Q: What are the starting sequences, and how does the binder sit?

A: The target is an anti-sigma factor antagonist from a Phycisphaerae bacterium, possibly a single domain of it: MNLQDYENENGPVKRIEIDGEKATVTLSNDIDMDCSPDVRVALQVLIQRKIPVIHIDLREVPHMDSSGLATLIEALQRIKRYKGKLVLYGLQNRVKSVFEIAKLTDIFEIK

The starting design is a 77-residue minibinder: MFSIDEVEELFDELEEFFEDQGVSSRITREARSEAEDEFSAYLKENPGEESEDDQRLRAVRRFLSLNDEIIRRRAAQ

Computed backbone of the complex, before any changes:
Amino acid sequence: MNLQDYENENGPVKRIEIDGEKATVTLSNDIDMDCSPDVRVALQVLIQRKIPVIHIDLREVPHMDSSGLATLIEALQRIKRYKGKLVLYGLQNRVKSVFEIAKLTDIFEIK
Amino acid sequence: MFSIDEVEELFDELEEFFEDQGVSSRITREARSEAEDEFSAYLKENPGEESEDDQRLRAVRRFLSLNDEIIRRRAAQ
Repeated sequence: MNLQDYENENGPVKRIEIDGEKATVTLSNDIDMDCSPDVRVALQVLIQRKIPVIHIDLREVPHMDSSGLATLIEALQRIKRYKGKLVLYGLQNRVKSVFEIAKLTDIFEIK
Repeated sequence: MFSIDEVEELFDELEEFFEDQGVSSRITREARSEAEDEFSAYLKENPGEESEDDQRLRAVRRFLSLNDEIIRRRAAQ
């Protein structure tokens, strides 16, 4: 399976990198109902491979609605099943506020 | 233990969030009712099987997924 099939320079999944036991998924654009399925599919590929550490780079994501949040929650639940780690980093203020309102800041590892 | 009272408080916060995004409170309330019923049934059948964090994730994910499903259903009409 070719990771480039899941990448799109125009987003929402701009880049997927695997380096040993770590993968980094770089996202962009608002993650909403229209594009969250693409994010889910990309993450599912990494989860099926049981990658031990998955980082999601959110530096280029200005907003996330309920669909985006649900996608990340699902990924966390699936990753925890094989004792993997999910790390989110680069949260912009609006996205960080969504996590705070949903009471998820202590459950996700956020850098 | 993550209780029904804590679920209700969490859903209160999530409803406020959805109102800020312009989602109809009627859609949100429908998703909330279904998520609360499912969560209550799950706890009765599975007492003490999940940590509080996992119970919270289950409740939040189900609520958000139902809200999205209801929005999609209405847009298709």

All structures and outcomes here are computed, not measured. The binder's helix 3 lays Leu57, Val60 and Leu64 along the target's Ser66 to Gln77 stretch, while helix 1 sets Leu10, Leu14 and Phe17 against the target's Val98 to Lys103. Mutations always refer to the binder.

Q: What is the predicted consequence of E13V+R56K?

A: Decline. In the binder, Glu13 grazes target Ile101 and Lys103, and Arg56 rests on target Ile107. The mutant cannot be docked reliably, and neither mutation can be singled out.

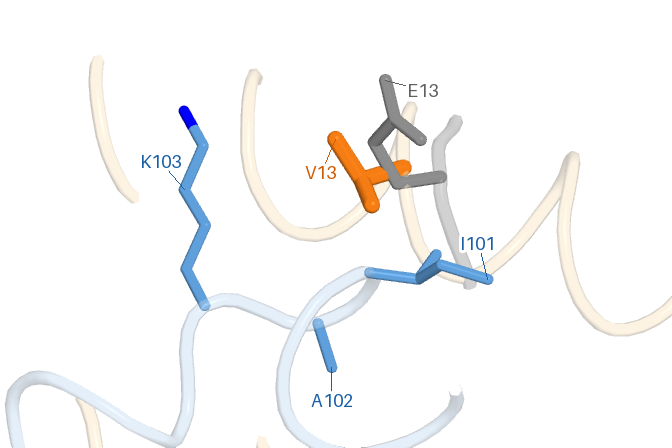
E13V near target Ile101, Ala102 and Lys103, with the old side chain gray, the new one orange and target residues blue. The close-ups each come from a single predicted structure, whose polar contacts are dashed; the text goes by what most predictions agree on, which may be fewer bonds.

Q: What's the verdict on F17H+S65R?

A: Favourable: predicted binding improves, making this the running best. His17 keeps the phenylalanine's contacts with target Val98 and Ile101. Ser65 only brushes target Ala70, whereas the longer Arg65 lies against it, hydrogen-bonds to Thr71 and takes over the salt bridge to Glu74 from binder Arg61. Arg65 plausibly helps, though the mutations are not tested separately.

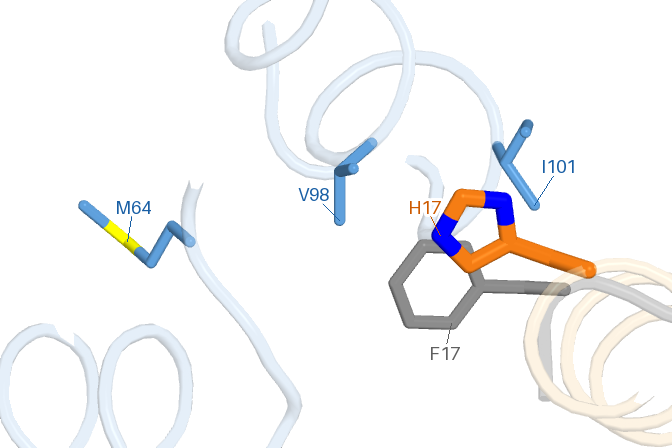
F17H beside target Met64, Val98 and Ile101.

Q: Is V23Q predicted to improve on the running best?

A: No, it is roughly equal and is not kept. Neither side chain at this loop position holds a target contact. Elsewhere, binder Leu10 leaves target Lys103 and binder Arg65 nears the like-charged target Arg40, without evident cost.

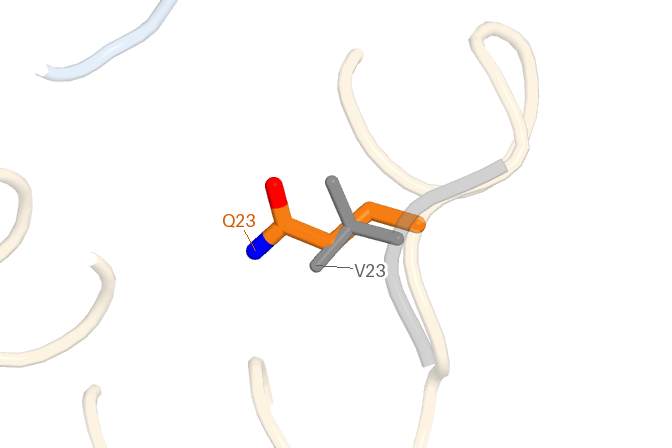
V23Q, with no target residue close enough to draw.

Q: Would R72K help or hurt?

A: Neither, by prediction, so Arg72 stays. In helix 3, lysine sits against target Met33 where arginine only skims it. Both offer a long, positively charged side chain, which may explain the tie.

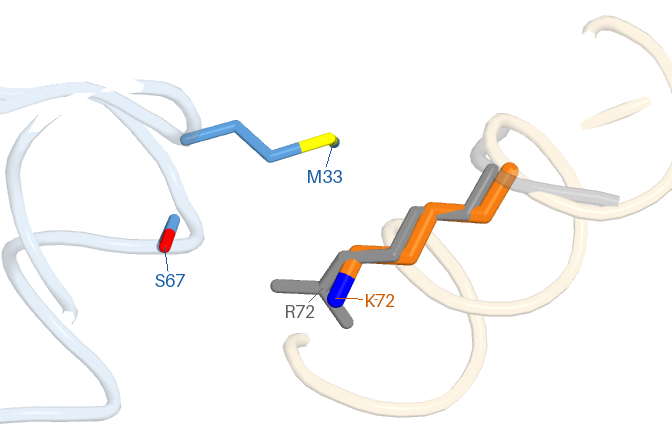
R72K near target Met33 and Ser67.

Q: What is the net effect of L64F+R65A?

A: A net loss in predicted binding, with no dependable pose. Binder Leu64 nestles against target Ser66, Leu69 and Ala70, where a phenyl ring may be too bulky. Alanine also cannot make Arg65's polar bonds to target Thr71 and Glu74. Either could be responsible.

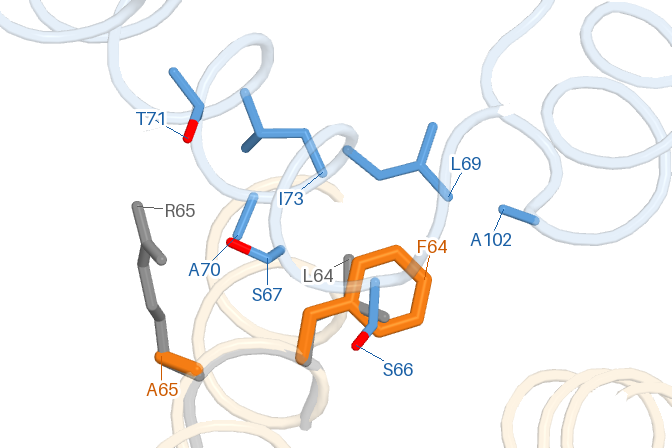
L64F+R65A among target Ser66, Leu69, Ala70 and Thr71.

Q: Does L10Y+D68Y gain or lose affinity?

A: It is predicted to lose a great deal, and its placement is uncertain. Binder Leu10 contacts target Ala102 and Lys103, while binder Asp68 touches target Met33 and Ser67 and hydrogen-bonds to Ser66. Large tyrosines could crowd either site, and one removes a compact hydrogen-bond acceptor.

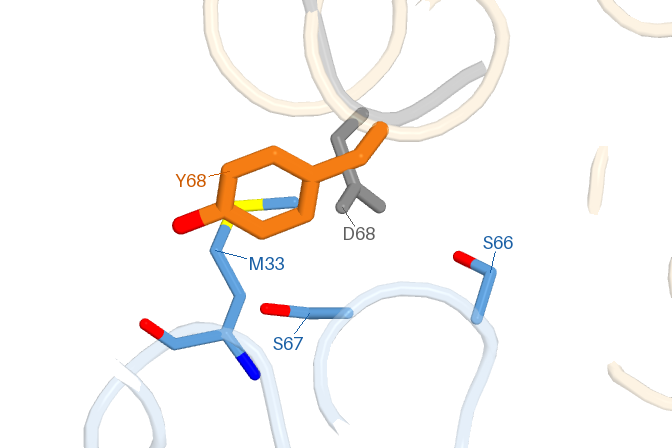
D68Y laid onto the earlier design's pose, beside target Met33, Ser66 and Ser67.

Q: Briefly, what is the predicted consequence of L57F?

A: A steep decline. Binder Leu57 fits against the hydrophobic patch of target Ile73, Leu76 and Ile107, and with phenylalanine no convincing complex emerges. The ring is hydrophobic too, so its rigid, flat shape is the likelier problem.

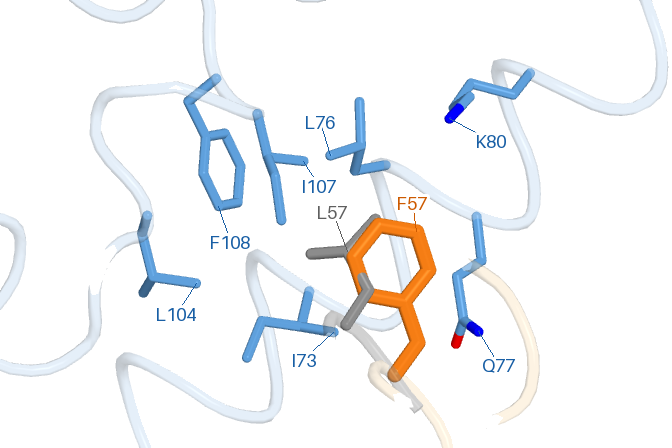
L57F among target Ile73, Leu76, Leu104 and Ile107.

Q: What's the verdict on D53E+R65I?

A: Unfavourable, with much weaker predicted binding and no trustworthy pose. Glutamate lengthens binder Asp53, which lies on target Ile107, and isoleucine cannot supply Arg65's bonds to target Thr71 and Glu74. Their separate effects are unknown.

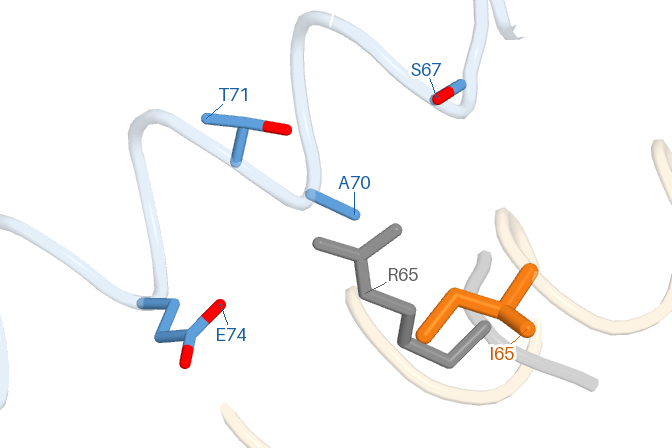
R65I near target Ala70, Thr71 and Glu74.

Q: Is L57H expected to beat the running best?

A: No, it is a long step backward, without a reliable docking. Histidine replaces the leucine facing target Ile73, Leu76 and Ile107 with a polar ring. Together with phenylalanine's result, this suggests the patch accommodates rings poorly.

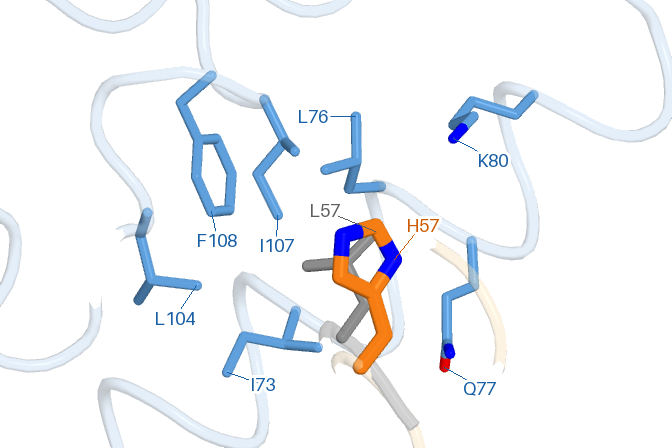
L57H among target Ile73, Leu76, Leu104 and Ile107.

Q: Would L57M+R58S help or hurt?

A: Neither, really, in the prediction, so it is set aside. Met57 keeps target Ile73 and Leu76, gives up Ile107 and reaches Gln77, Lys80 and Leu104. Ser58 hydrogen-bonds to target Gln77, which Arg58 hardly meets. Helix 1 gains contacts with target Ile101 but loses others with Ala102 and Lys103. Flexible methionine seems to adapt where rings do not, at least alongside Ser58.

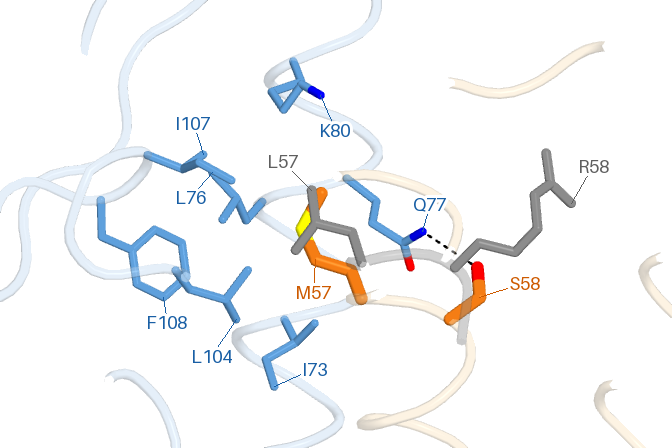
L57M+R58S near target Ile73, Leu76, Gln77 and Lys80.

Q: What is the net effect of Q21E+A75R?

A: A large net gain in predicted binding, giving a new running best. Helix 1's Gln21 only grazes target His63 and Arg94, but Glu21 lies against His63, hydrogen-bonds to it and forms a salt bridge with Arg94. On helix 3, Ala75 makes no lasting contact, while Arg75 pairs with target Asp34. Both add complementary charges, and the credit cannot be divided.

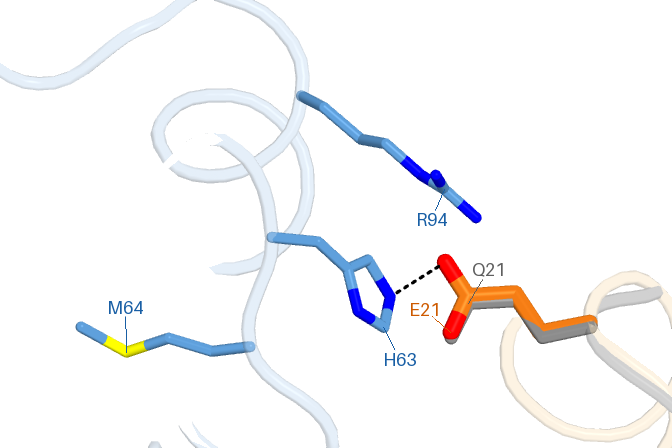
Q21E beside target His63, Met64 and Arg94.

Q: Does E13L+R65L gain or lose affinity?

A: It loses predicted affinity. Binder Glu13 now has a salt bridge to target Lys103, whereas Leu13 merely brushes Ile101. Leu65 keeps target Ala70 but drops the bonds to Thr71 and Glu74. Losing two charge pairs probably outweighs the packing gained elsewhere.

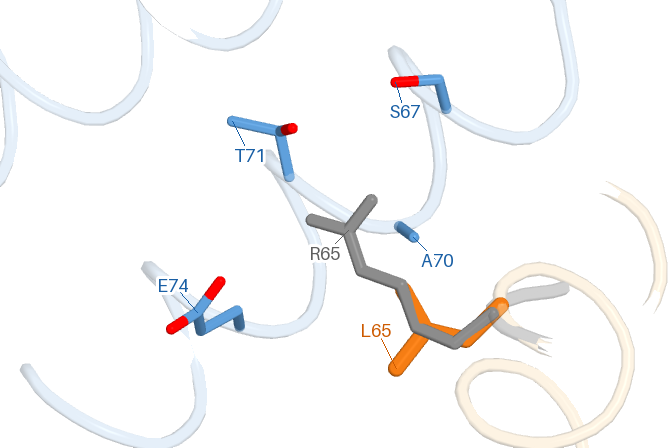
R65L near target Ala70, Thr71 and Glu74.

Q: What is the predicted consequence of L14M+R56I, in brief?

A: A sharp decline. Binder Leu14 touches target Ile101 and Ala102, but Met14 keeps only Ala102. Binder Arg56 touches target Lys103 and Ile107, but Ile56 keeps only Ile107. Both sites lose packing, and this mutant alone cannot show which matters.

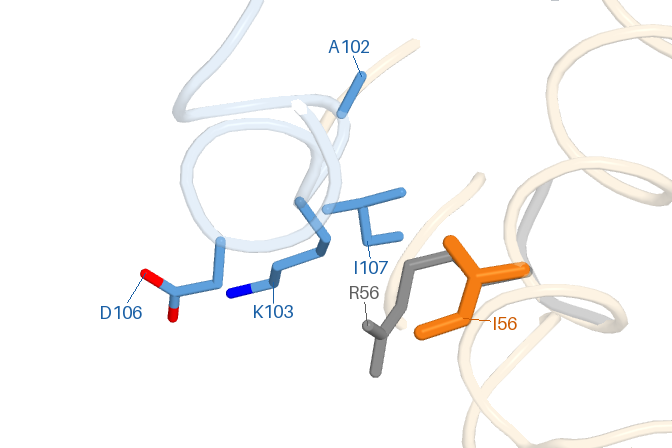
R56I near target Ala102, Lys103, Asp106 and Ile107.

Q: What's the verdict on R56I by itself?

A: Favourable: predicted binding improves, and it becomes the running best. Ile56 here holds both of arginine's partners, target Lys103 and Ile107. Isoleucine plausibly suits this greasy contact and removes a positive charge beside the lysine. That points to L14M as the cause of the previous loss, at least alongside Ile56.

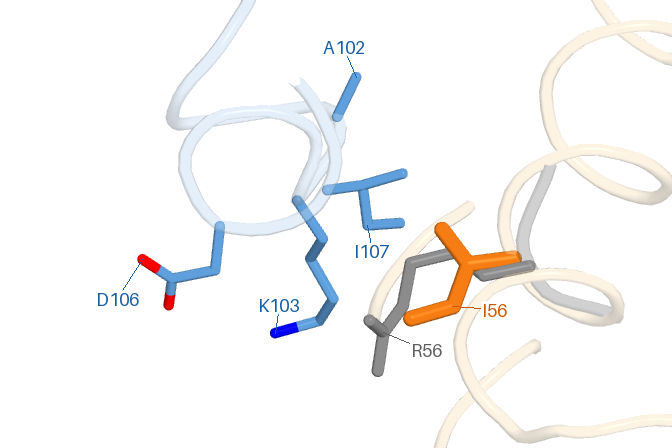
R56I alone, near target Ala102, Lys103, Asp106 and Ile107.

Q: Is E50L predicted to be an improvement?

A: No, a step backward. Neither residue at this loop position engages the target. Binder Arg61 trades its restored salt bridge to target Glu74 for contacts with Gln77, but the link to the mutation is unclear.

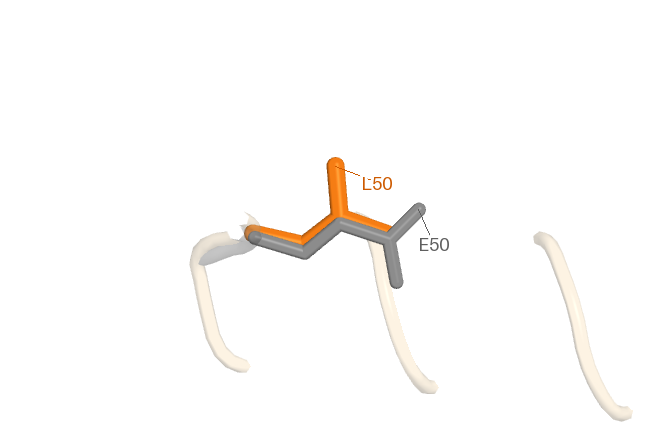
E50L, with no target residue close enough to draw.

Q: Would G48E+R62I help or hurt?

A: It is predicted to hurt considerably. Neither loop position 48 nor helix 3 position 62 steadily touches the target, before or after. Yet binder Leu10, Leu14 and Glu21 lose packing against target Lys103, Ala102 and His63, respectively. The binder's own shape may shift, though the contacts do not establish why.

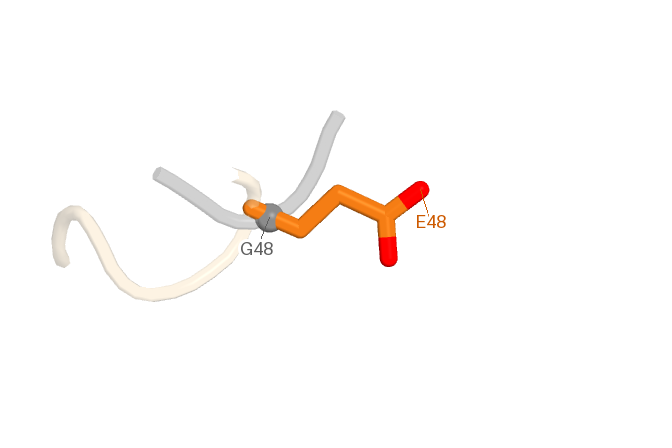
G48E with the old binder laid onto the new pose and no target residue close enough to draw.

Q: Which design comes out best overall?

A: The one carrying F17H+Q21E+R56I+S65R+A75R: MFSIDEVEELFDELEEHFEDEGVSSRITREARSEAEDEFSAYLKENPGEESEDDQILRAVRRFLRLNDEIIRRRRAQ

It is predicted to bind far better than the start, with a confidently modelled interface, although Arg75's bridge to target Asp34 is not among its final contacts.

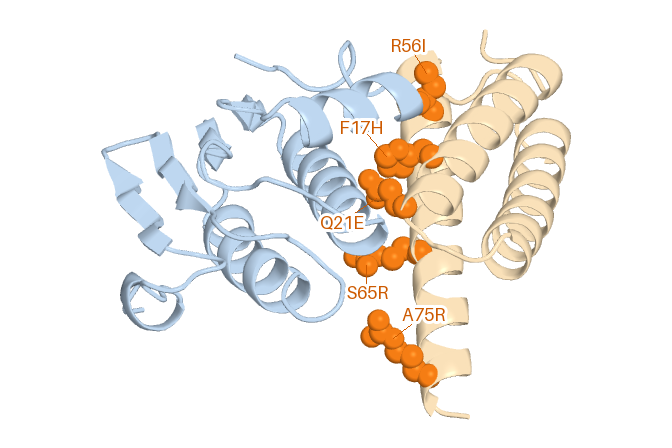
The final complex, with the target pale blue, the binder pale orange and side chains that differ from the start as orange spheres.

Q: What does this target want from a binder?

A: The predictions favour aliphatic side chains at the centre: leucine or possibly methionine at binder 57 against target Ile73 and Leu76, isoleucine at 56 against Ile107, and leucine at 14 against Ala102. The best design also keeps Leu10, Val60 and Leu64.

Around that centre, they favour matched polar groups, with less certainty about each one: binder Glu21 for target His63 and Arg94, binder Arg65 for Glu74, binder Asp68 for Ser66, and perhaps binder Arg75 for Asp34.

They argue against rings at 57 and methionine at 14. Mutants with aromatics at 10, 64 or 68, or nonpolar residues at 13 or 65, also fare worse, though always with a second mutation. Even replacing residues that make no contact, such as binder Glu50, can weaken predicted binding.